The target was the antibiotic biosynthesis monooxygenase from Vibrio.

Target sequence: MALFIYQLGSNSMSNNTVTCIAVLSAKTGQEQTLKTKLDDLVIQTRKEPGCISYEAFVSNESSKRFLVHEVYKDKSAFDHHSSSRYLRELKSKLSEYAEEVDIRSY

Starting antibody Fv, numbered sequentially along each chain: VH: QVQLVQSGAEVKKPGSSVKVSCKASGYTLKDFSMHWVRQAPGQGLEWIGYISLPDRRTEYNQKFKDKATITADESTNTAYMELSSLRSEDTAVYYCARFGLSNRYWGQGTLVTVSS VL: DIQMTQSPSTLSASVGDRVTITCSASSSVFLLHWYQQKPGKAPKLLIYTNDDLKSGVPARFSGSGSGTEFTLTISSLQPDDFATYYCHQSSTTPRTFGQGTKVEVK

Structure prediction before any mutation:
């Protein structure tokens, strides 16, 4: 009897996947606002057929710093996300609650 | 009241190195990123790279990967960029900059001249 | 690398003219900024995040566009507006600038 079932290779991604990492620093006093906006963005983005994963984190060292880790099945899926209405709405008000945005290549 | 004050102009010989400093005041360097940009005489702006002080990540434009080294000293609130193996093509004004979304602060620039 | 191409490279204009400068990206960009630079000075931010006017910048400046095509417009050129203009993308690494557009007296 196997007490554990291991799924080998179940988390492999295609060579065409697009990974995006965004680090955001909230303006002083806007930490909860930015968190709420990112939580909403996570919900909407996960509904996209081409979104493999989308997750937001807050830094243990600073309640102002957030990291968003995004994986899309291909560039077309990433372009679809980039043109979404909810992302455009977030971007139009981003400077009201974020001081700095750092898009990172890995 | 944010200010970025850079070290003074330098004249260097080919093959040598130079280290430009950028002292920040009006904010704590460790909370933000510091970028470096160059402008050769009569030319446009080129992004060299940055350091993110909260996690000390550095990233460079591939063109400058083997040329520039970006560091910082949190105790003196100062960022640095070192250029190695200088050539005449490295003659330029070098800026440090803080790139916030709506607030962007630039140092006054440091002219580095490389000539025999 | 995302290449940013400005058009035109040089523009001769008179006070009162409507001036349009375009910036084309080789791939989609969603964080695009416009700078003005005068000789011997550091660049000055005019427009951030595509179309947001920096506080203190005259209302005759406006930004528009999304995706790969962006426009800076000066609705009625003033003597203070003769300068070089740069677009700058911060959507991915490396953070690339356009080659510049010099606006000079006709």
């Amino acid at each position: 009897m196997a007490l554990f079932i291991y799924q080998l290779g179940s988390n492999s991604m295609s060579n065409n996947t697009v990974t995006c990492i965004a680090v955001l620093s909230a303006k002083t006093g806007q930490e909860q606002t930015l968190k709420t906006k990112l939580d909403d963005l996570v919900i909407q983005t996960r509904k996209e057929p081409g979104c493999i994963s989308y997750e937001a984190f807050v830094s243990n060292e600073s309640s102002k710093r957030f990291l968003v880790h995004e994986v899309y099945k291909d560039k077309s899926a990433f372009d679809h996300h980039s043109s979404s209405r909810y992302l455009r709405e977030l971007k139009s008000k981003l400077s009201e609650y974020a001081e700095e945005v750092d898009i990172r290549s890995y | 009241q944010v200010q970025l004050v850079q070290s003074g102009a330098e004249v260097k010989k080919p093959g040598s190195s130079v280290k430009v400093s950028c002292k920040a005041s009006g904010y704590t360097l460790k909370d933000f990123s510091m970028h470096w940009v160059r402008q050769a005489p009569g030319q446009g702006l080129e992004w060299i790279g940055y350091i993110s002080l909260p996690d000390r990540r550095t990233e460079y434009n591939q063109k400058f990967k083997d040329k520039a080294t970006i560091t910082a000293d949190e105790s003196t609130n100062t960022a640095y960029m070192e250029l190695s193996s200088l050539r005449s093509e490295d003659t330029a004004v070098y800026y440090c900059a803080r790139f916030g979304l709506s607030n962007r602060y630039w140092g006054q620039g440091t002219l580095v001249t490389v000539s025999s | 690398d995302i290449q940013m191409t400005q058009s035109p490279s040089t523009l001769s204009a008179s006070v009162g003219d409507r001036v349009t400068i375009t910036c084309s990206a080789s791939s989609s960009v969603f964080l695009l900024h416009w700078y003005q630079q005068k000789p011997g000075k550091a660049p000055k931010l005019l427009i951030y995040t595509n179309d947001d006017l920096k506080s203190g910048v005259p209302a005759r400046f406006s930004g528009s566009g999304s995706g790969t095509e962006f426009t800076l417009t000066i609705s009625s050129l003033q003597p203070d507006d003769f300068a070089t203009y740069y677009c700058h993308q911060s959507s991915t690494t490396p953070r690339t600038f356009g080659q510049g557009t010099k606006v000079e007296v006709k």

All structures and binding outcomes described here came from a computational model, and none was measured.

The first trial was VH S33K, in CDR-H1, where the serine made side-chain and backbone hydrogen bonds to target E100. Predicted binding was improved, and this became the working design. The lysine kept the backbone bond, lay against E100 and formed a salt bridge with it, a likely source of the gain. The pose also shifted, bringing VL F30 onto target L94 and V101, and VH E59 into a salt bridge with target R104.

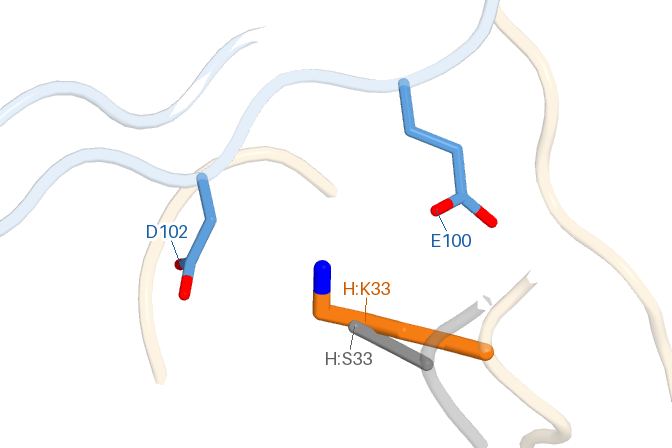
VH S33K beside target E100 and D102, with the old side chain in gray, the new one in orange and target residues in blue. Each close-up shows one of several predicted models, with close polar atoms joined by dashes; the description keeps to bonds found in a majority of the models.

Next came VL L31N/T49M. In CDR-L1, L31 rested against target K91, while T49 in CDR-L2 only grazed target S95. The pair ranked far worse and was dropped. The methionine reached K91, but the asparagine made little contact, and in the shifted pose VH K33 lost all its interactions with target E100. That loss may have outweighed the new salt bridges from VL D51 and D52 to K91.

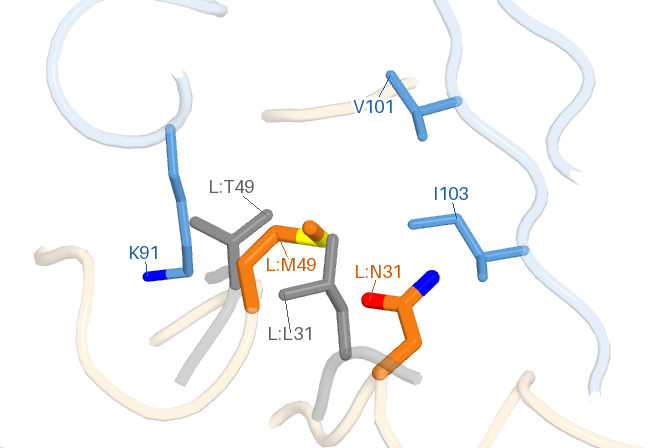
VL L31N/T49M near target K91, V101 and I103, with the old binder laid onto the new pose.

VH N103D/VL V29S changed residues in CDR-H3 and CDR-L1 that just brushed target E99 and K91, respectively. The result was a large predicted loss. Neither replacement made a firm contact, and VH S102 lost its hydrogen bond to target K27. An aspartate near E99 might have been repelled, but the contacts did not clearly explain so large a drop.

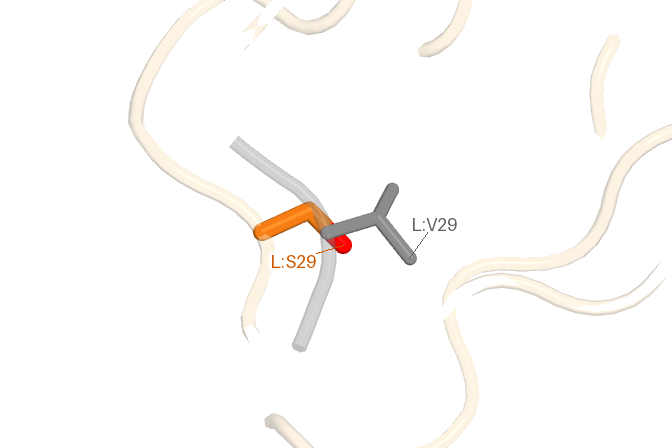
VL V29S, with no target residue close enough to be drawn.

VH Y50F/VL F30Y moved a hydroxyl from one chain to the other. Y50, in CDR-H2, hydrogen-bonded to target D102, while F30, in CDR-L1, lay against target K91, L94, V101 and I103 and made a backbone bond to K91. This variant was predicted to bind far more weakly. The new phenylalanine could not bond to D102, and the new tyrosine touched only target A2 and K91. A hydroxyl may have suited that greasy patch poorly, though the two effects could not be separated.

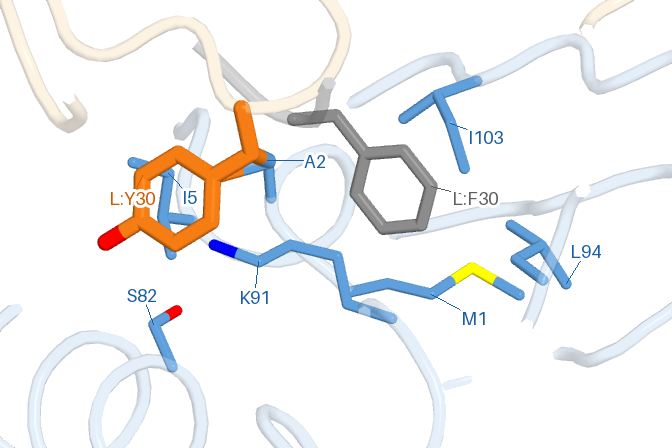
VL F30Y among target residues including A2, K91, L94 and I103.

In VH F32Y/VL D52K, the CDR-H1 phenylalanine sat against target E99 and E100, and the CDR-L2 aspartate lightly touched target S92 and S95. The combination ranked better, and both mutations joined VH S33K in the working design. The tyrosine kept the same packing, and the lysine donated a hydrogen bond to the backbone of S92, although VH Y50 let go of target D102. The new bond may have helped, but neither mutation was tested alone.

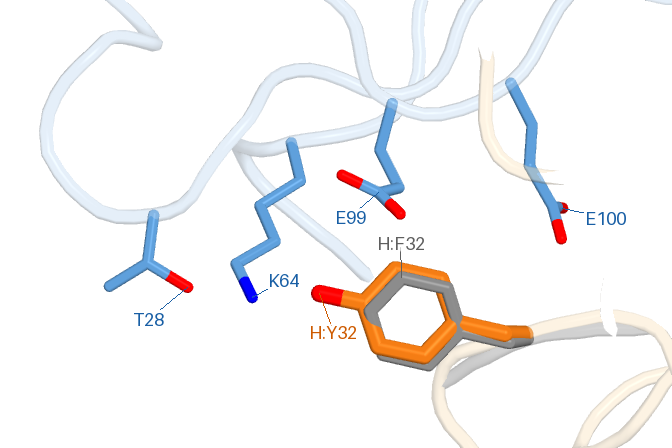
VH F32Y with target T28, K64, E99 and E100.

VH E59D shortened a CDR-H2 side chain that formed a salt bridge with target R104 while sitting near the like charge of target D102. Predicted binding was essentially unchanged, so the glutamate stayed. The aspartate kept the bridge and escaped the close approach to D102, suggesting that either acid could serve here.

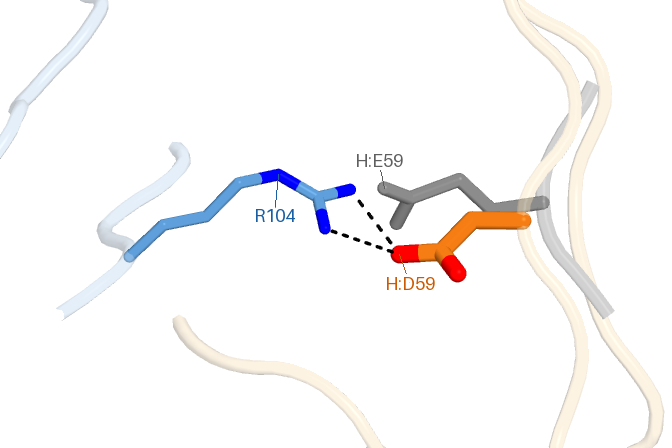
VH E59D beside target R104.

VL S91H altered a CDR-L3 residue whose backbone bonded to the backbone of target I103. It was predicted to be neutral and was not adopted. The histidine preserved that bond and added one to the backbone of target V101, with no evident benefit.

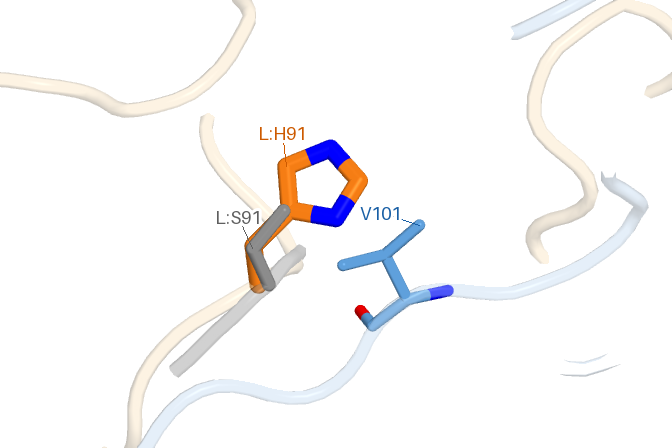
VL S91H beside target V101.

VH G100R put a long, charged side chain into CDR-H3, where the glycine had scarcely touched target E99. Predicted binding was reduced. The arginine did form a salt bridge with E99, but it also came close to the positive charge of target K27, and VH S102 lost its bond to that lysine. Repulsion and crowding probably cost more than the bridge returned.

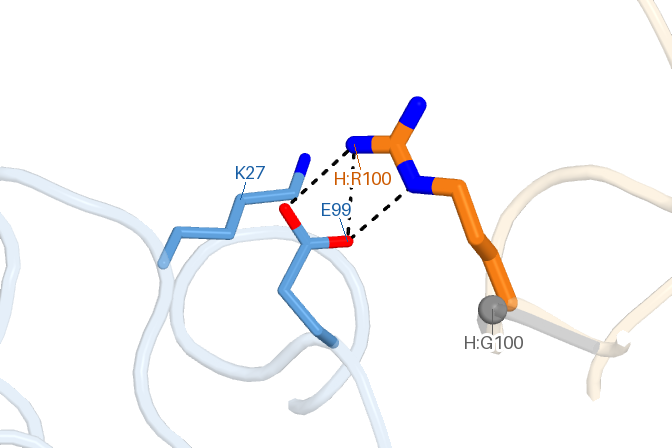
VH G100R with target K27 and E99.

VL Y48L replaced a framework tyrosine that leaned on target S95. It ranked worse. The leucine made no lasting contact with the target, so the reach of the aromatic ring seemed to matter, even outside the CDRs.

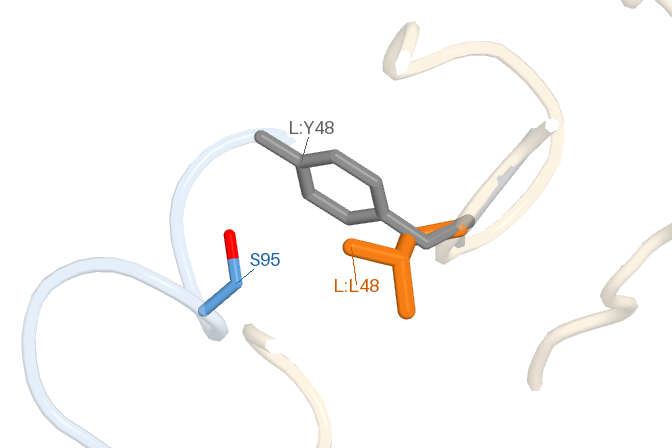
VL Y48L near target S95.

VL L31G/S91T revisited the leucine resting on target K91 and the serine paired with the backbone of target I103. Together they were predicted to be deleterious. The threonine kept the backbone bond and touched target V101, but the glycine offered no contact. VL F30 also lost its bond to K91, and VL Y48 came off target S95, so a looser hold on that helix was a plausible cause.

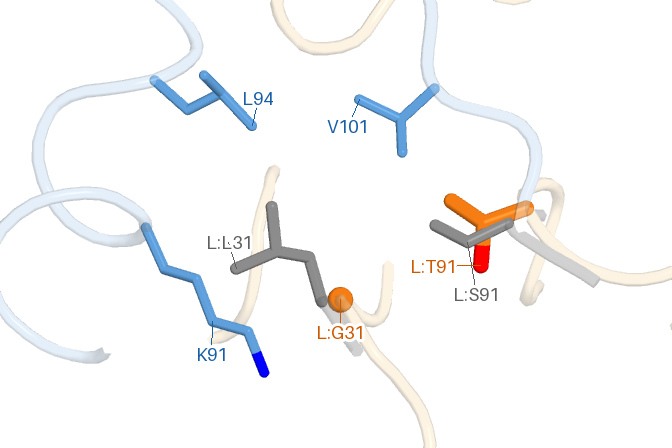
VL L31G/S91T with target K91, L94 and V101.

VH D31S/VL S90M involved a CDR-H1 aspartate with no stable target contact and a CDR-L3 serine at the fringe of target V101. The outcome was a predicted loss. Neither replacement gained a contact, and VH K33 stopped packing against target D102, which left the result largely unexplained.

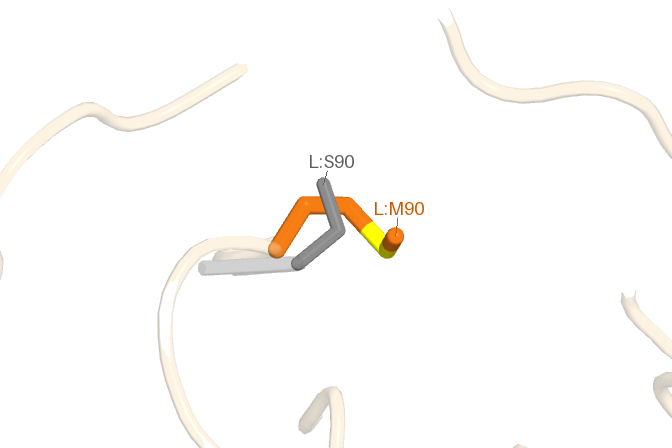
VL S90M, with no target residue near enough to be shown.

VH L101T/VL Y48F changed the CDR-H3 leucine nestled among target L94, S95, A98 and V101, along with the tyrosine on S95. The variant ranked far worse. The threonine kept the leucine's backbone bond to target E99 and added a bond to the backbone of A98, but it lost L94 and V101, while the phenylalanine hardly reached S95. A small polar residue was probably a poor substitute in this hydrophobic site, though VL Y48F may have contributed.

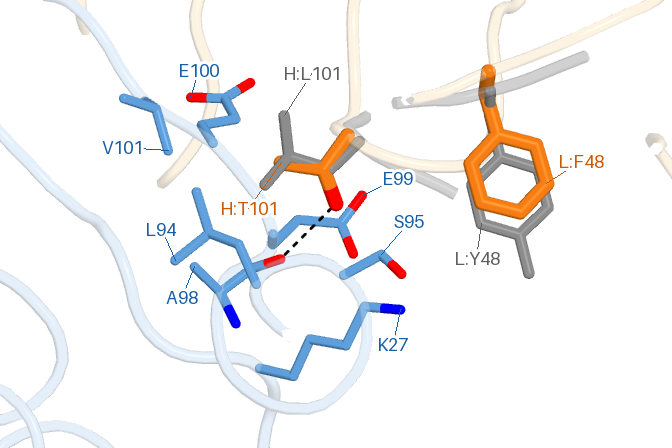
VH L101T/VL Y48F with target residues including L94, S95, A98, E99 and V101.

VL F30W/Y48F altered both the ring on target K91, L94, V101 and I103 and the ring on target S95. Predicted binding was sharply reduced. Both new rings retained their packing partners, but the backbone bonds from VL F30 to K91 and from VL S91 to I103 disappeared. The bulkier tryptophan may have displaced its neighbors, although the missing tyrosine hydroxyl could also have mattered.

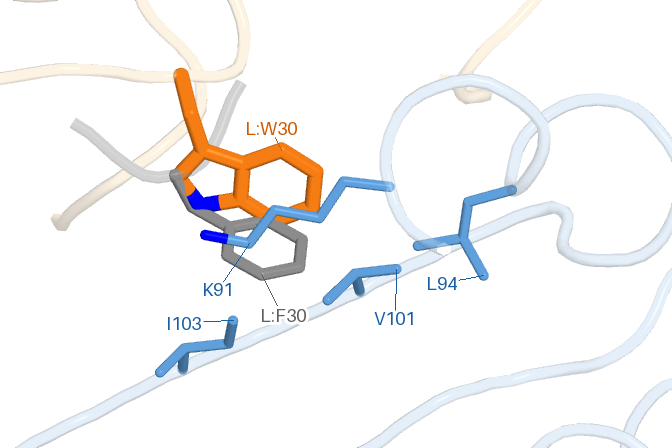
VL F30W with target K91, L94, V101 and I103.

VH S102N changed the CDR-H3 serine that hydrogen-bonded to target K27. It ranked about the same, and the serine was retained. The asparagine kept the bond and also touched target S95, so either small polar side chain appeared adequate.

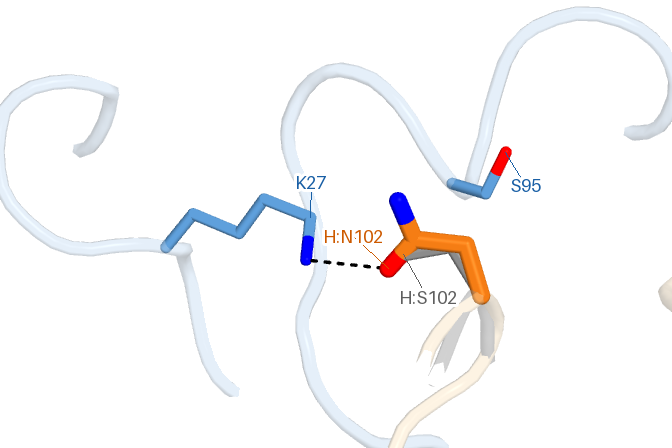
VH S102N with target K27 and S95.

VL F30V/Y48L swapped the aromatic rings on the target's L94 patch and on target S95 for aliphatic side chains. This brought a large predicted loss. The valine touched target K91 and I103 but no longer L94 or V101, and the leucine again missed S95. Since VL Y48L alone had cost less, the smaller residue at VL 30 probably added to the damage.

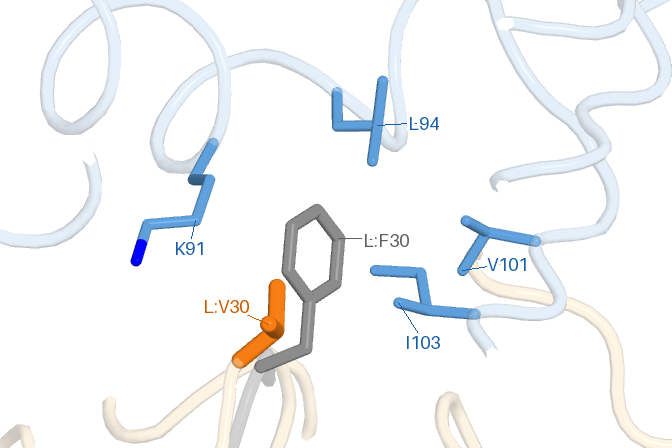
VL F30V with target K91, L94, V101 and I103.

The best design overall therefore carried VH F32Y/S33K and VL D52K. It ranked better than the start, and its interface was modelled with confidence.

Final sequence: VH: QVQLVQSGAEVKKPGSSVKVSCKASGYTLKDYKMHWVRQAPGQGLEWIGYISLPDRRTEYNQKFKDKATITADESTNTAYMELSSLRSEDTAVYYCARFGLSNRYWGQGTLVTVSS VL: DIQMTQSPSTLSASVGDRVTITCSASSSVFLLHWYQQKPGKAPKLLIYTNDKLKSGVPARFSGSGSGTEFTLTISSLQPDDFATYYCHQSSTTPRTFGQGTKVEVK

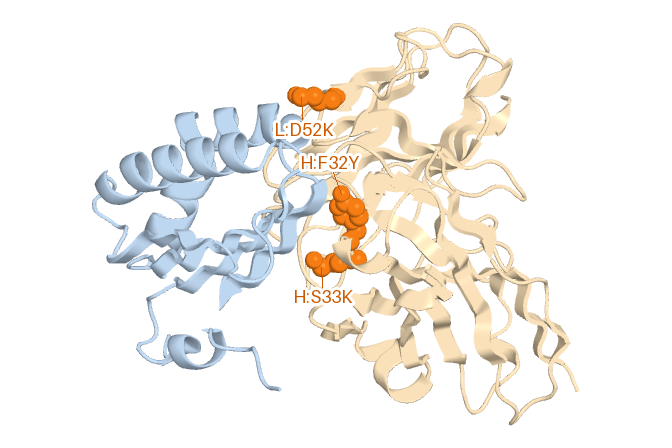
The final complex, with the target in pale blue, the binder in pale orange and the side chains that differ from the start as orange spheres.

So what did this target want? The predictions favored hydrophobic side chains where its K91–S95 helix met the neighboring strand: leucine at VH 101 and phenylalanine at VL 30 on target L94 and V101, supported by leucine at VL 31 and tyrosine at VL 48. Along the strand they favored complementary charges, with VH K33 on target E100, VH R98 on target E99, VL R95 on target D102 and an acid at VH 59 on target R104. They also favored a small polar residue at VH 102 for target K27, an intact backbone bond from VL 91 to target I103, and, as a pair, tyrosine at VH 32 with lysine at VL 52.

They argued against arginine at VH 100, near target K27, and against leucine at VL 48. Designs that resized VL F30 or added a hydroxyl to it, or made VH L101 or VL L31 smaller or polar, also ranked worse, though each carried a second mutation. Throughout, an extra hydrogen bond or salt bridge did not guarantee a predicted gain, especially when existing contacts were lost.